Editing a minibinder against Naa20

The target is Naa20, the catalytic subunit of N-terminal acetyltransferase B.

Target sequence: MTDTRKFKATDLFSFNNINLDPLTETFNISFYLSYLNKWPSLCVVQESDLSDPTLMGYIMGKSEGTGKEWHTHVTAITVAPNSRRLGLARTMMDYLETVGNSENAFFVDLFVRASNALAIDFYKGLGYSVYRRVIGYYSNPHGKDEDSFDMRKPLSRDVNRESIRENGENFKCSPADVSF

Starting binder sequence: MIEVKKYTKGNQALYEASLDGITLVLFAKRNPKTGEYQYQIGDLKEPEDIDEELKKRLKDILKEKFEEIKKELENQ

The predicted pose of the binder on its target:
């Protein structure tokens, strides 16, 4: 069994165990702490419900935009290698979407490497779809930069599904175009 | 008065220093081979509508507290 709780600063002690995934970005504590400061309700961890619980994964998000661009963004989601196959990523995504709905967000979005077919399929299974392709979003120091897909899921407020589009893979933009 | 909560794990220590609703974090990591410390500071909590000049003064006070903590760590 796992418990979801708010992310707290001492969870940074455990990040080496969680961030062994080579696709996880290197972090500065100020990045994480600013999220805890600004968006505490969108930053949660999954931990075992044992008497000495261990971190099994985390999700960090933010809210930004105005009007129909008011949305919840998944900035980071990670499941520890020895905790995979427990549905933790789905659980954390469901939680973040619930908070997004409670804040009247129009949609949830996230970026994923265009080459990461496994993650793309996972997010499609959760109801996300590609909204646009962001050219050169991920830097590669020893090769060409890699594109991202901006994937979105409409929330309850978006009754007409205005935040998504068909064939979003064909809509290209630059990284500057995704700032809010 | 400044409230400091200290947490440790292995070669790592984390200090939450709070004053008037503002909390800063000092994260300290000791290199076990050399004994040298590396530090990071981050903002953890602040009131939404605090005056910017007051906020800066309170943070400077907390950072001075962190300098005392660094000296204590390095003199152990």
């Amino acid at each position: 069994m796992t418990d979801t709780r708010k992310f707290k600063a001492t969870d940074l002690f455990s990040f080496n165990n969680i961030n062994l995934d080579p696709l996880t970005e290197t972090f500065n504590i100020s990045f994480y702490l600013s999220y805890l400061n600004k968006w505490p309700s969108l930053c949660v961890v999954q931990e075992s419900d044992l008497s000495d619980p261990t971190l099994m994964g985390y999700i960090m998000g933010k809210s930004e935009g105005t009007g129909k661009e008011w949305h919840t963004h998944v900035t980071a989601i990670t499941v520890a290698p020895n905790s995979r196959r427990l549905g933790l990523a789905r659980t954390m995504m469901d939680y973040l979407e619930t908070v997004g709905n409670s804040e009247n967000a129009f949609f949830v979005d996230l970026f994923v490497r265009a080459s990461n077919a496994l993650a793309i399929d996972f997010y499609k299974g959760l109801g996300y779809s590609v909204y646009r392709r962001v050219i050169g979003y991920y830097s590669n120091p020893h090769g060409k930069d890699e594109d991202s897909f901006d994937m979105r899921k409409p929330l309850s407020r978006d009754v007409n599904r205005e935040s998504i589009r068909e064939n979003g893979e064909n809509f290209k933009c630059s990284p500057a175009d995704v700032s809010f | 008065m400044i409230e400091v909560k200290k947490y440790t794990k292995g070669n790592q220590a984390l200090y939450e220093a709070s004053l008037d609703g503002i909390t800063l974090v000092l994260f300290a990591k000791r290199n076990p081979k050399t004994g040298e410390y590396q530090y990071q500071i981050g903002d953890l909590k602040e009131p939404e509508d605090i005056d910017e000049e007051l906020k800066k003064r309170l943070k400077d006070i907390l950072k001075e507290k962190f300098e005392e903590i660094k000296k204590e760590l390095e003199n152990q």

All structures and binding effects described here are predicted by computation; none is measured in a laboratory.

Round 1. Binder Gln40 lies against target Ile29 and hydrogen-bonds to its backbone, while binder Asp43 grazes target Leu33, Ser34 and Asn37. What follows from editing Gln40 to Trp and Asp43 to Ser? Result: The pair is predicted to be neutral, so the starting binder remains the parent sequence. Trp40 keeps the contact with Ile29 but loses the hydrogen bond, and Ser43 stays marginal. The large ring may make up in packing for the missing bond.

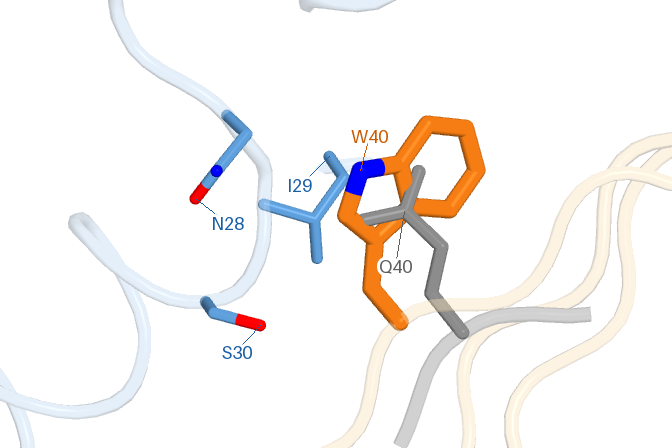
Gln40 to Trp beside target Asn28, Ile29 and Ser30, with the old side chain gray, the new one orange and target residues blue. Throughout, dashed lines are the polar contacts of just the one model drawn; some don't hold up in repeat predictions, and the text doesn't count them.

Round 2. On the binder's second strand, Leu14 rests against target Ala9 and Phe13, and Glu16 just reaches Ala9. How do Leu14 to Phe and Glu16 to Phe fare? Result: They come out far behind in the prediction and are dropped. The binder cannot be placed with confidence, so its new contacts are unknown. The rings may crowd the target helix, though neither edit is tested alone.

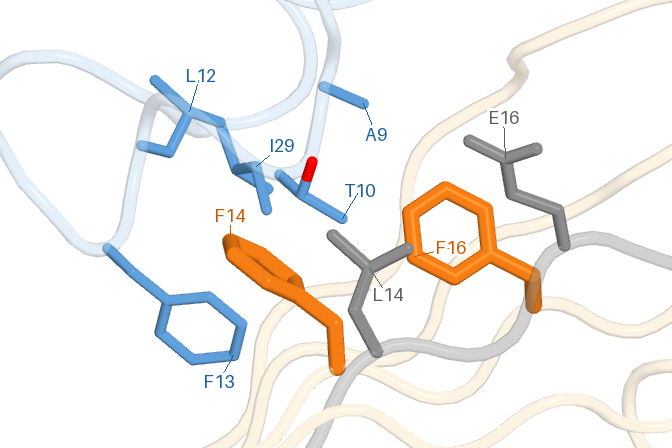
Leu14 to Phe and Glu16 to Phe, with target Ala9, Thr10, Leu12, Phe13 and Ile29.

Round 3. Tyr7, on the binder's first strand, covers target Thr10 and Phe13, and binder Gln12 also meets Phe13. What is the effect of Tyr7 to Arg with Gln12 to Leu? Result: The edits are predicted to be deleterious, and the parent sequence stands. No reliable pose emerges. A flexible, charged arginine is plausibly a poorer partner for Phe13 than an aromatic ring, but Leu12 may contribute.

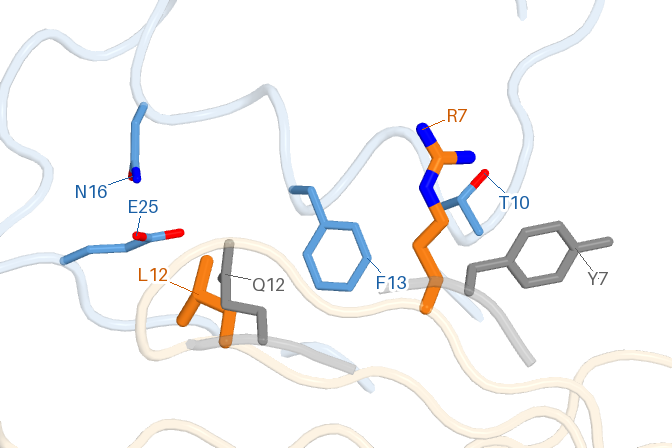
Tyr7 to Arg and Gln12 to Leu, with target Thr10, Phe13, Asn16 and Glu25.

Round 4. Phe27, on the binder's third strand, bridges target Phe13 and Ile29, while Glu46, in a binder loop, brushes target Asn37. What happens with Phe27 to Asn and Glu46 to Lys? Result: In the prediction this variant falls far behind, and it is discarded. Its position on the target is uncertain. Small, polar asparagine probably cannot fill the space between these hydrophobic side chains, although the charge reversal could also matter.

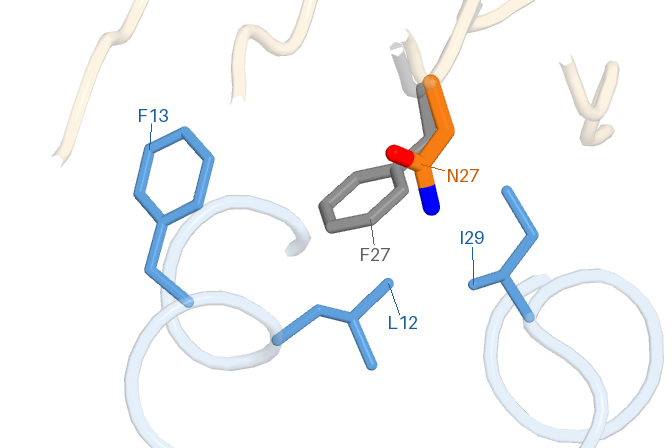
Binder Phe27 to Asn, laid onto the earlier design's pose, with target Leu12, Phe13 and Ile29.

Round 5. Binder Gln12 touches target Phe13, and binder Gln40 both contacts target Ile29 and bonds to its backbone. What do Gln12 to Met and Gln40 to Ile do? Result: Together they are predicted to be beneficial, and the variant becomes the parent sequence. Met12 lies against Phe13, while Ile40 gives up the hydrogen bond and meets target Thr26 as well as Ile29. Added hydrophobic packing may explain the gain, which cannot be assigned to either edit.

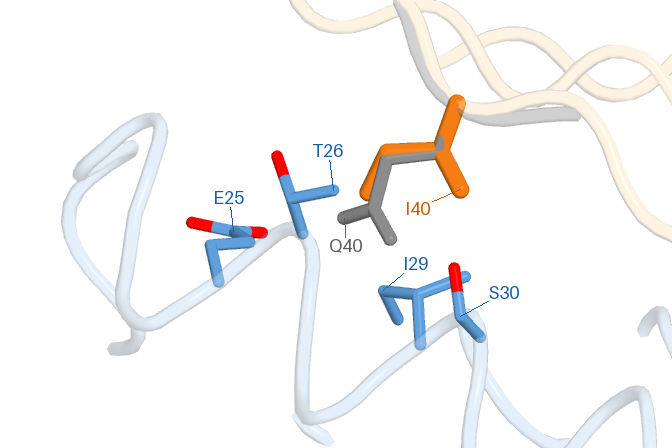
Gln40 to Ile, with the old binder laid onto the new pose, near target Glu25, Thr26, Ile29 and Ser30.

Round 6. Binder Leu14 now contacts target Ala9, Thr10 and Phe13, with binder Glu16 at the edge of Ala9. Where do Leu14 to Asp and Glu16 to Ala leave the design? Result: It comes out far behind in the prediction, and neither edit is kept. There is no dependable model of the complex. Burying a carboxylate against a largely nonpolar patch is a likely cost.

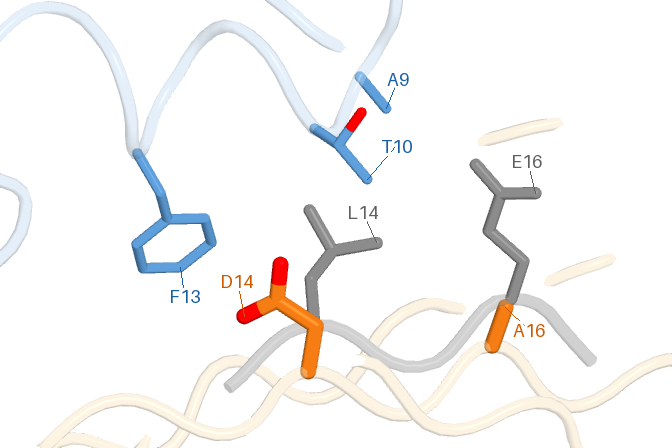
Leu14 to Asp and Glu16 to Ala, with target Ala9, Thr10 and Phe13.

Round 7. Binder Ile40 sits against target Thr26 and Ile29, and binder Glu46 skims target Asn37. How does the design respond to Ile40 to Gln and Glu46 to Asp? Result: It comes out ahead in the prediction, and both edits join Met12 in the parent sequence. Gln40 recovers its hydrogen bond to the Ile29 backbone, while Asp46 only brushes Asn37. The restored bond may help, but rounds 1 and 5 suggest it is dispensable, and the shorter acid could play a part.

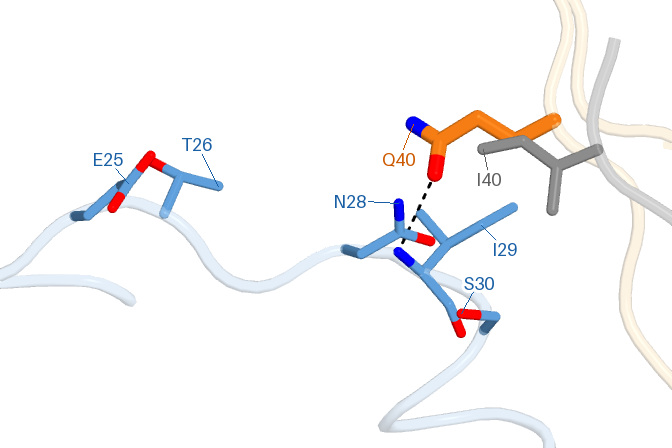
Ile40 to Gln, with target Glu25, Thr26, Asn28, Ile29 and Ser30.

Round 8. Binder Ala13 scarcely meets target Phe13, whereas binder Leu14 presses on target Ala9 and Phe13. What comes of Ala13 to Tyr and Leu14 to Ile? Result: The combination is predicted to be deleterious and is set aside. Tyr13 stays peripheral, Ile14 contacts target Thr10 and Phe13 but no longer Ala9, and binder Phe27 loses its packing against Phe13. Isoleucine branches closer to the backbone than leucine, which may disturb the fit of this cluster.

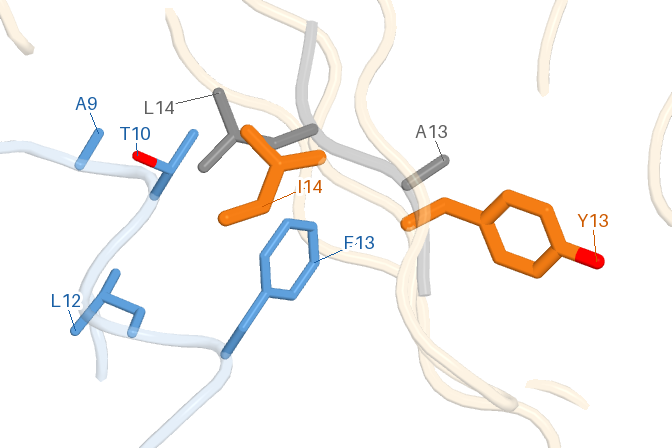
Leu14 to Ile and Ala13 to Tyr, with target Ala9, Thr10, Leu12 and Phe13.

Round 9. Binder Tyr7 lies over target Thr10 and Phe13, and Gly42, on the binder's fourth strand, lightly touches target Leu33. What about Tyr7 to Lys with Gly42 to Val? Result: The predicted effect is strongly deleterious, leaving the parent sequence unchanged. No trustworthy pose is found. Lysine lacks tyrosine's flat packing surface, and valine may not fit where glycine does; either could be responsible.

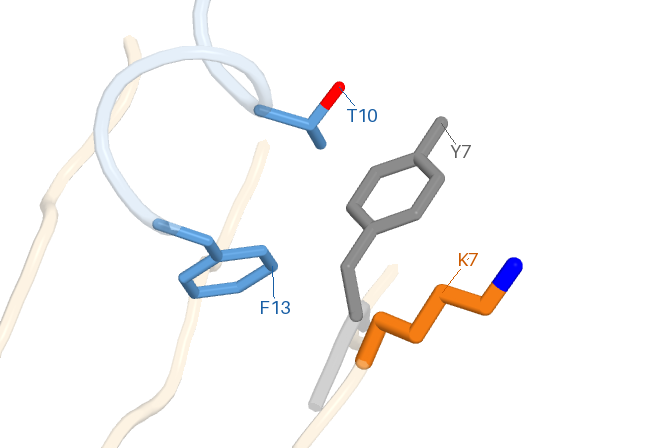
Tyr7 to Lys, laid onto the earlier design's pose, with target Thr10 and Phe13.

Round 10. Binder Asp43 makes glancing contact with target Leu33, Ser34 and Asn37, and Ile50, in a binder loop, has no lasting contact. How do Asp43 to Asn and Ile50 to Met compare with the parent sequence? Result: They come out ahead in the prediction and are carried forward. Asn43 forms a backbone hydrogen bond with Asn37, binder Gln40 gains a bond to the backbone of target Phe27, and Met50 has no steady partner. Removing a charge may let the fourth strand settle against the target, though an indirect effect of Met50 is possible.

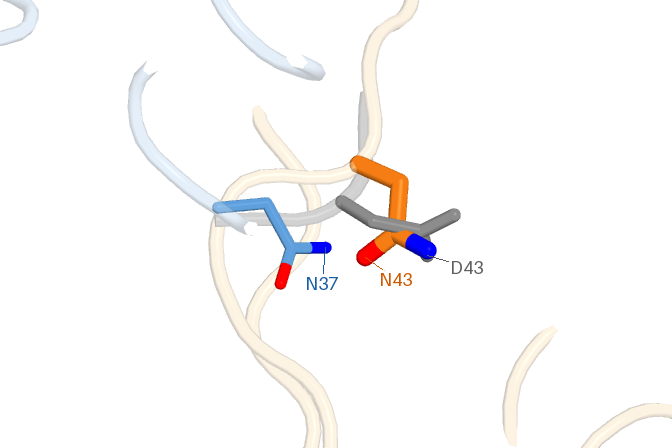
Asp43 to Asn, beside target Asn37.

Round 11. Binder Gln40 bonds to the backbone of target Phe27 and Ile29, and binder Leu44 leans on target Leu36. What follows from Gln40 to Tyr and Leu44 to Glu? Result: The pair is predicted to be highly deleterious and is rejected. The binding pose is unresolved. Since position 40 accepts a large ring in round 1, the likelier cause is a charge placed against hydrophobic Leu36.

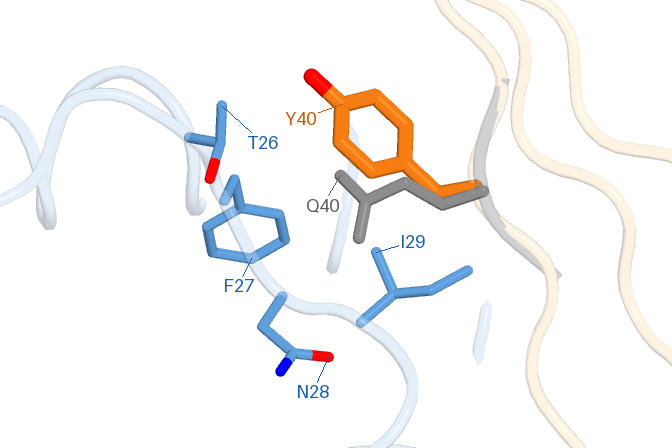
Gln40 to Tyr, laid onto the earlier design's pose, with target Thr26, Phe27, Asn28 and Ile29.

Round 12. Binder Met12 rests on target Phe13, and binder loop residue Glu48 has no regular target partner. What do Met12 to Gln and Glu48 to Asp change? Result: The variant comes out about level in the prediction, so the parent sequence keeps Met12 and Glu48. Gln12 still lies against Phe13 and adds a hydrogen bond to its backbone, while Asp48 remains unengaged. Either long, unbranched side chain seems able to serve at position 12.

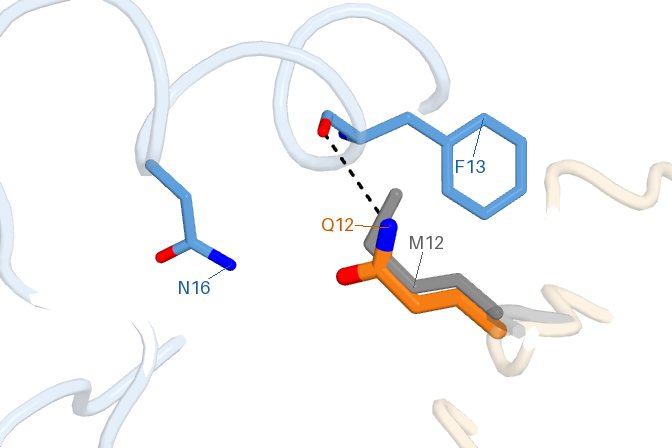
Met12 to Gln, with target Phe13 and Asn16.

Round 13. With binder Met12 against target Phe13 and binder Lys45 just reaching target Asn37, what is the effect of Met12 to Gly and Lys45 to Gly? Result: The prediction puts the variant far behind, and it is dropped. It cannot be positioned reliably. Glycine removes the side chain that meets Phe13, and its flexibility may destabilize both edited strands.

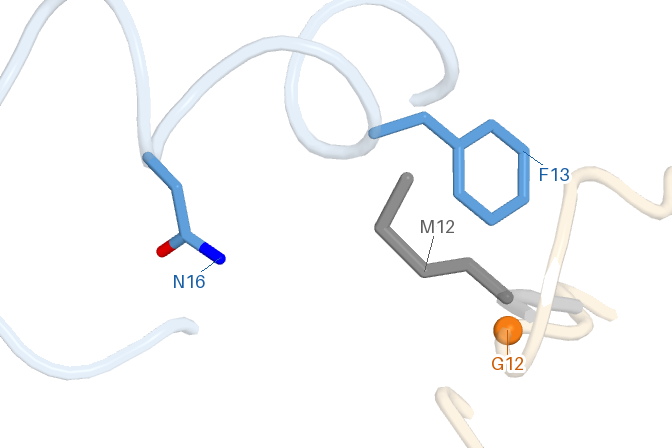
Met12 to Gly, with target Phe13 and Asn16.

Round 14. Binder Thr8 grazes target Phe13, and binder Asn43 has its backbone hydrogen bond with target Asn37. How do Thr8 to Arg and Asn43 to Tyr fare? Result: They are predicted to be strongly deleterious and are not kept. Arg8 stays marginal, and Tyr43 loses the bond, only skimming target Leu33, Ser34 and Asn37. Binder Asp46 gains a backbone bond with Asn37. The bulky ring may shift the fourth strand unfavorably, though Arg8 could share the blame.

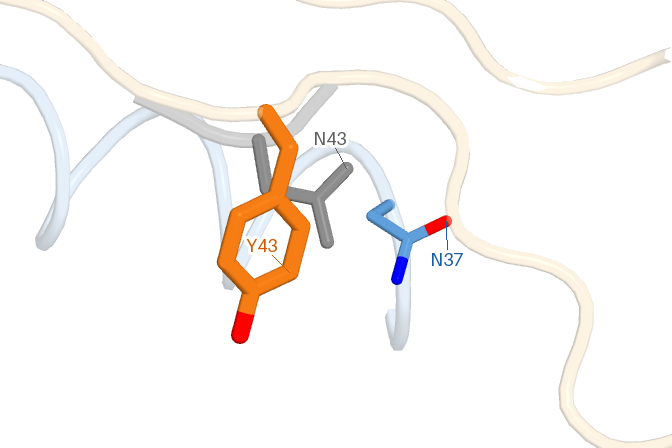
Asn43 to Tyr, beside target Asn37.

Round 15. Binder Ala13 is at the fringe of target Phe13, and Lys33, in a binder loop, makes no consistent contact. What happens with Ala13 to Ile and Lys33 to Glu? Result: The edits are predicted to be neutral, and the parent sequence stays. Neither new residue engages the target further, and binder Phe27 loses a contact with target Leu12. Position 13 apparently tolerates bulk, which points toward Ile14 as the problem in round 8 without proving it.

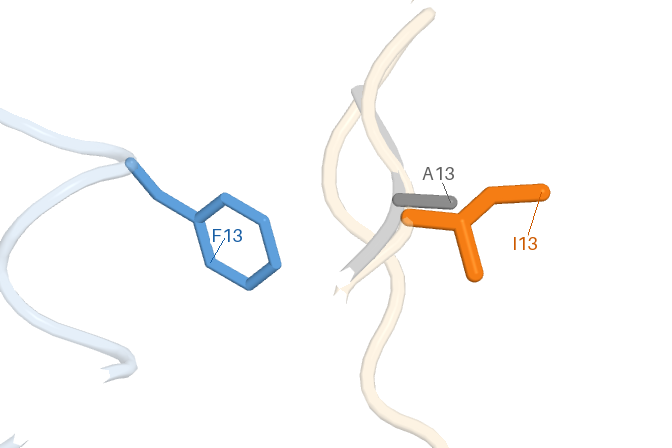
Ala13 to Ile, beside target Phe13.

Round 16. Binder Phe27 nestles among target Leu12, Phe13 and Ile29, while binder Gln40 bonds to the target backbone at Phe27 and Ile29. Where do the binder edits Phe27 to Leu and Gln40 to Val lead? Result: The design lands far behind in the prediction and is discarded. Leu27 retains only Ile29. Val40 trades the hydrogen bonds for packing against target Thr26, Ile29 and Ser30, and binder Leu44 gains a backbone bond with target Asn37. Because the similar Ile40 is tolerated in round 5, the lost reach of the aromatic ring is the more probable cause.

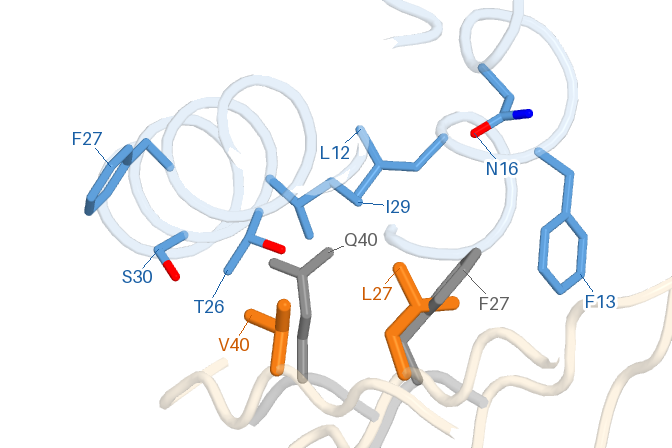
Binder Phe27 to Leu and Gln40 to Val, with target residues including Leu12, Phe13, Thr26, Ile29 and Ser30.

Round 17. Binder Tyr7 covers target Thr10 and Phe13, and binder Asp46 now hydrogen-bonds to target Asn37. What comes of Tyr7 to Gln and Asp46 to Ser? Result: A large deleterious effect is predicted, so the parent sequence is retained. Gln7 touches the same residues as tyrosine. Ser46 makes a backbone bond with Asn37, while binder Asn43 loses its own. The cost may lie in the missing aromatic surface, the rearranged bonding at Asn37, or both.

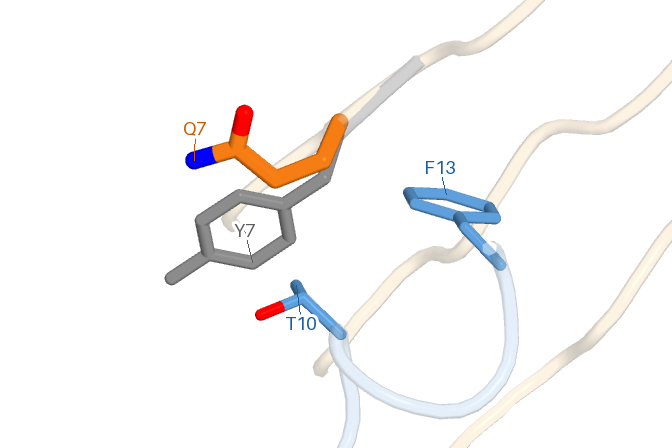
Tyr7 to Gln, with target Thr10 and Phe13.

Round 18. Binder Met12 meets target Phe13, and Val25, on the binder's third strand, sits against target Leu33. What do Met12 to Leu and Val25 to Phe do? Result: They come out far behind in the prediction and are not adopted. No convincing pose is available to explain why. Phenylalanine may be too large beside Leu33, but leucine at binder position 12 also appears in the losing pair of round 3 and may itself fit poorly.

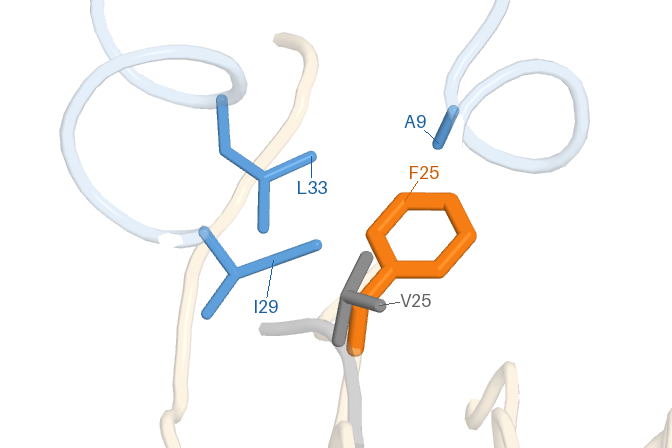
Val25 to Phe, with target Ala9, Ile29 and Leu33.

The best design overall is the parent sequence from round 10, which comes out far ahead of the start in the prediction and has a confidently modelled interface. It carries Gln12 to Met, Asp43 to Asn, Glu46 to Asp and Ile50 to Met, with position 40 back at glutamine.

Final binder sequence: MIEVKKYTKGNMALYEASLDGITLVLFAKRNPKTGEYQYQIGNLKDPEDMDEELKKRLKDILKEKFEEIKKELENQ

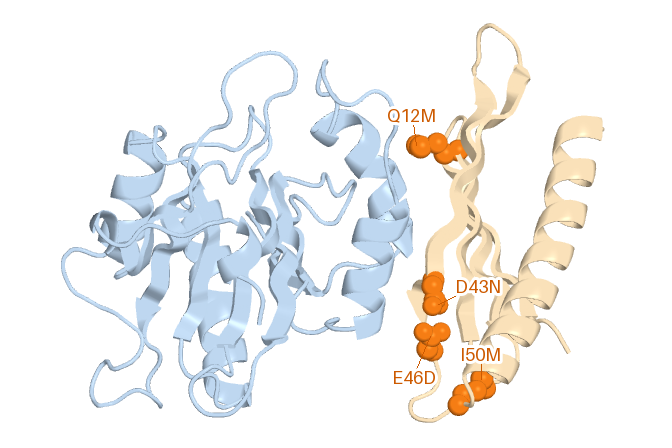
The whole final complex, with the target pale blue, the binder pale orange and side chains that differ from the start as orange spheres.

The predictions favor a binder that surrounds target Phe13 and covers the nonpolar surface nearby, although paired edits make each positional preference an inference. On the binder, that means aromatic Tyr7 over target Thr10 and Phe13, Leu14 against target Ala9 and Phe13, and aromatic Phe27 reaching target Leu12, Phe13 and Ile29. Binder Lys9 and a long side chain at position 12, Met or Gln, complete the cluster. Modest hydrophobic residues, binder Val25 and Leu44, meet target Leu33 and Leu36 respectively.

Around this core, the predictions favor polar partners: binder Gln40 for the backbone of target Phe27 and Ile29, and binder Asn43 and Asp46 for target Asn37. Position 40 can also accommodate Trp or Ile in some settings. The changes to avoid, by these predictions, are loss of the ring at binder position 7 or 27, charge at 7, 14 or 44, a different shape at 14, added bulk at 25, 42 or 43, and new glycines in the strands.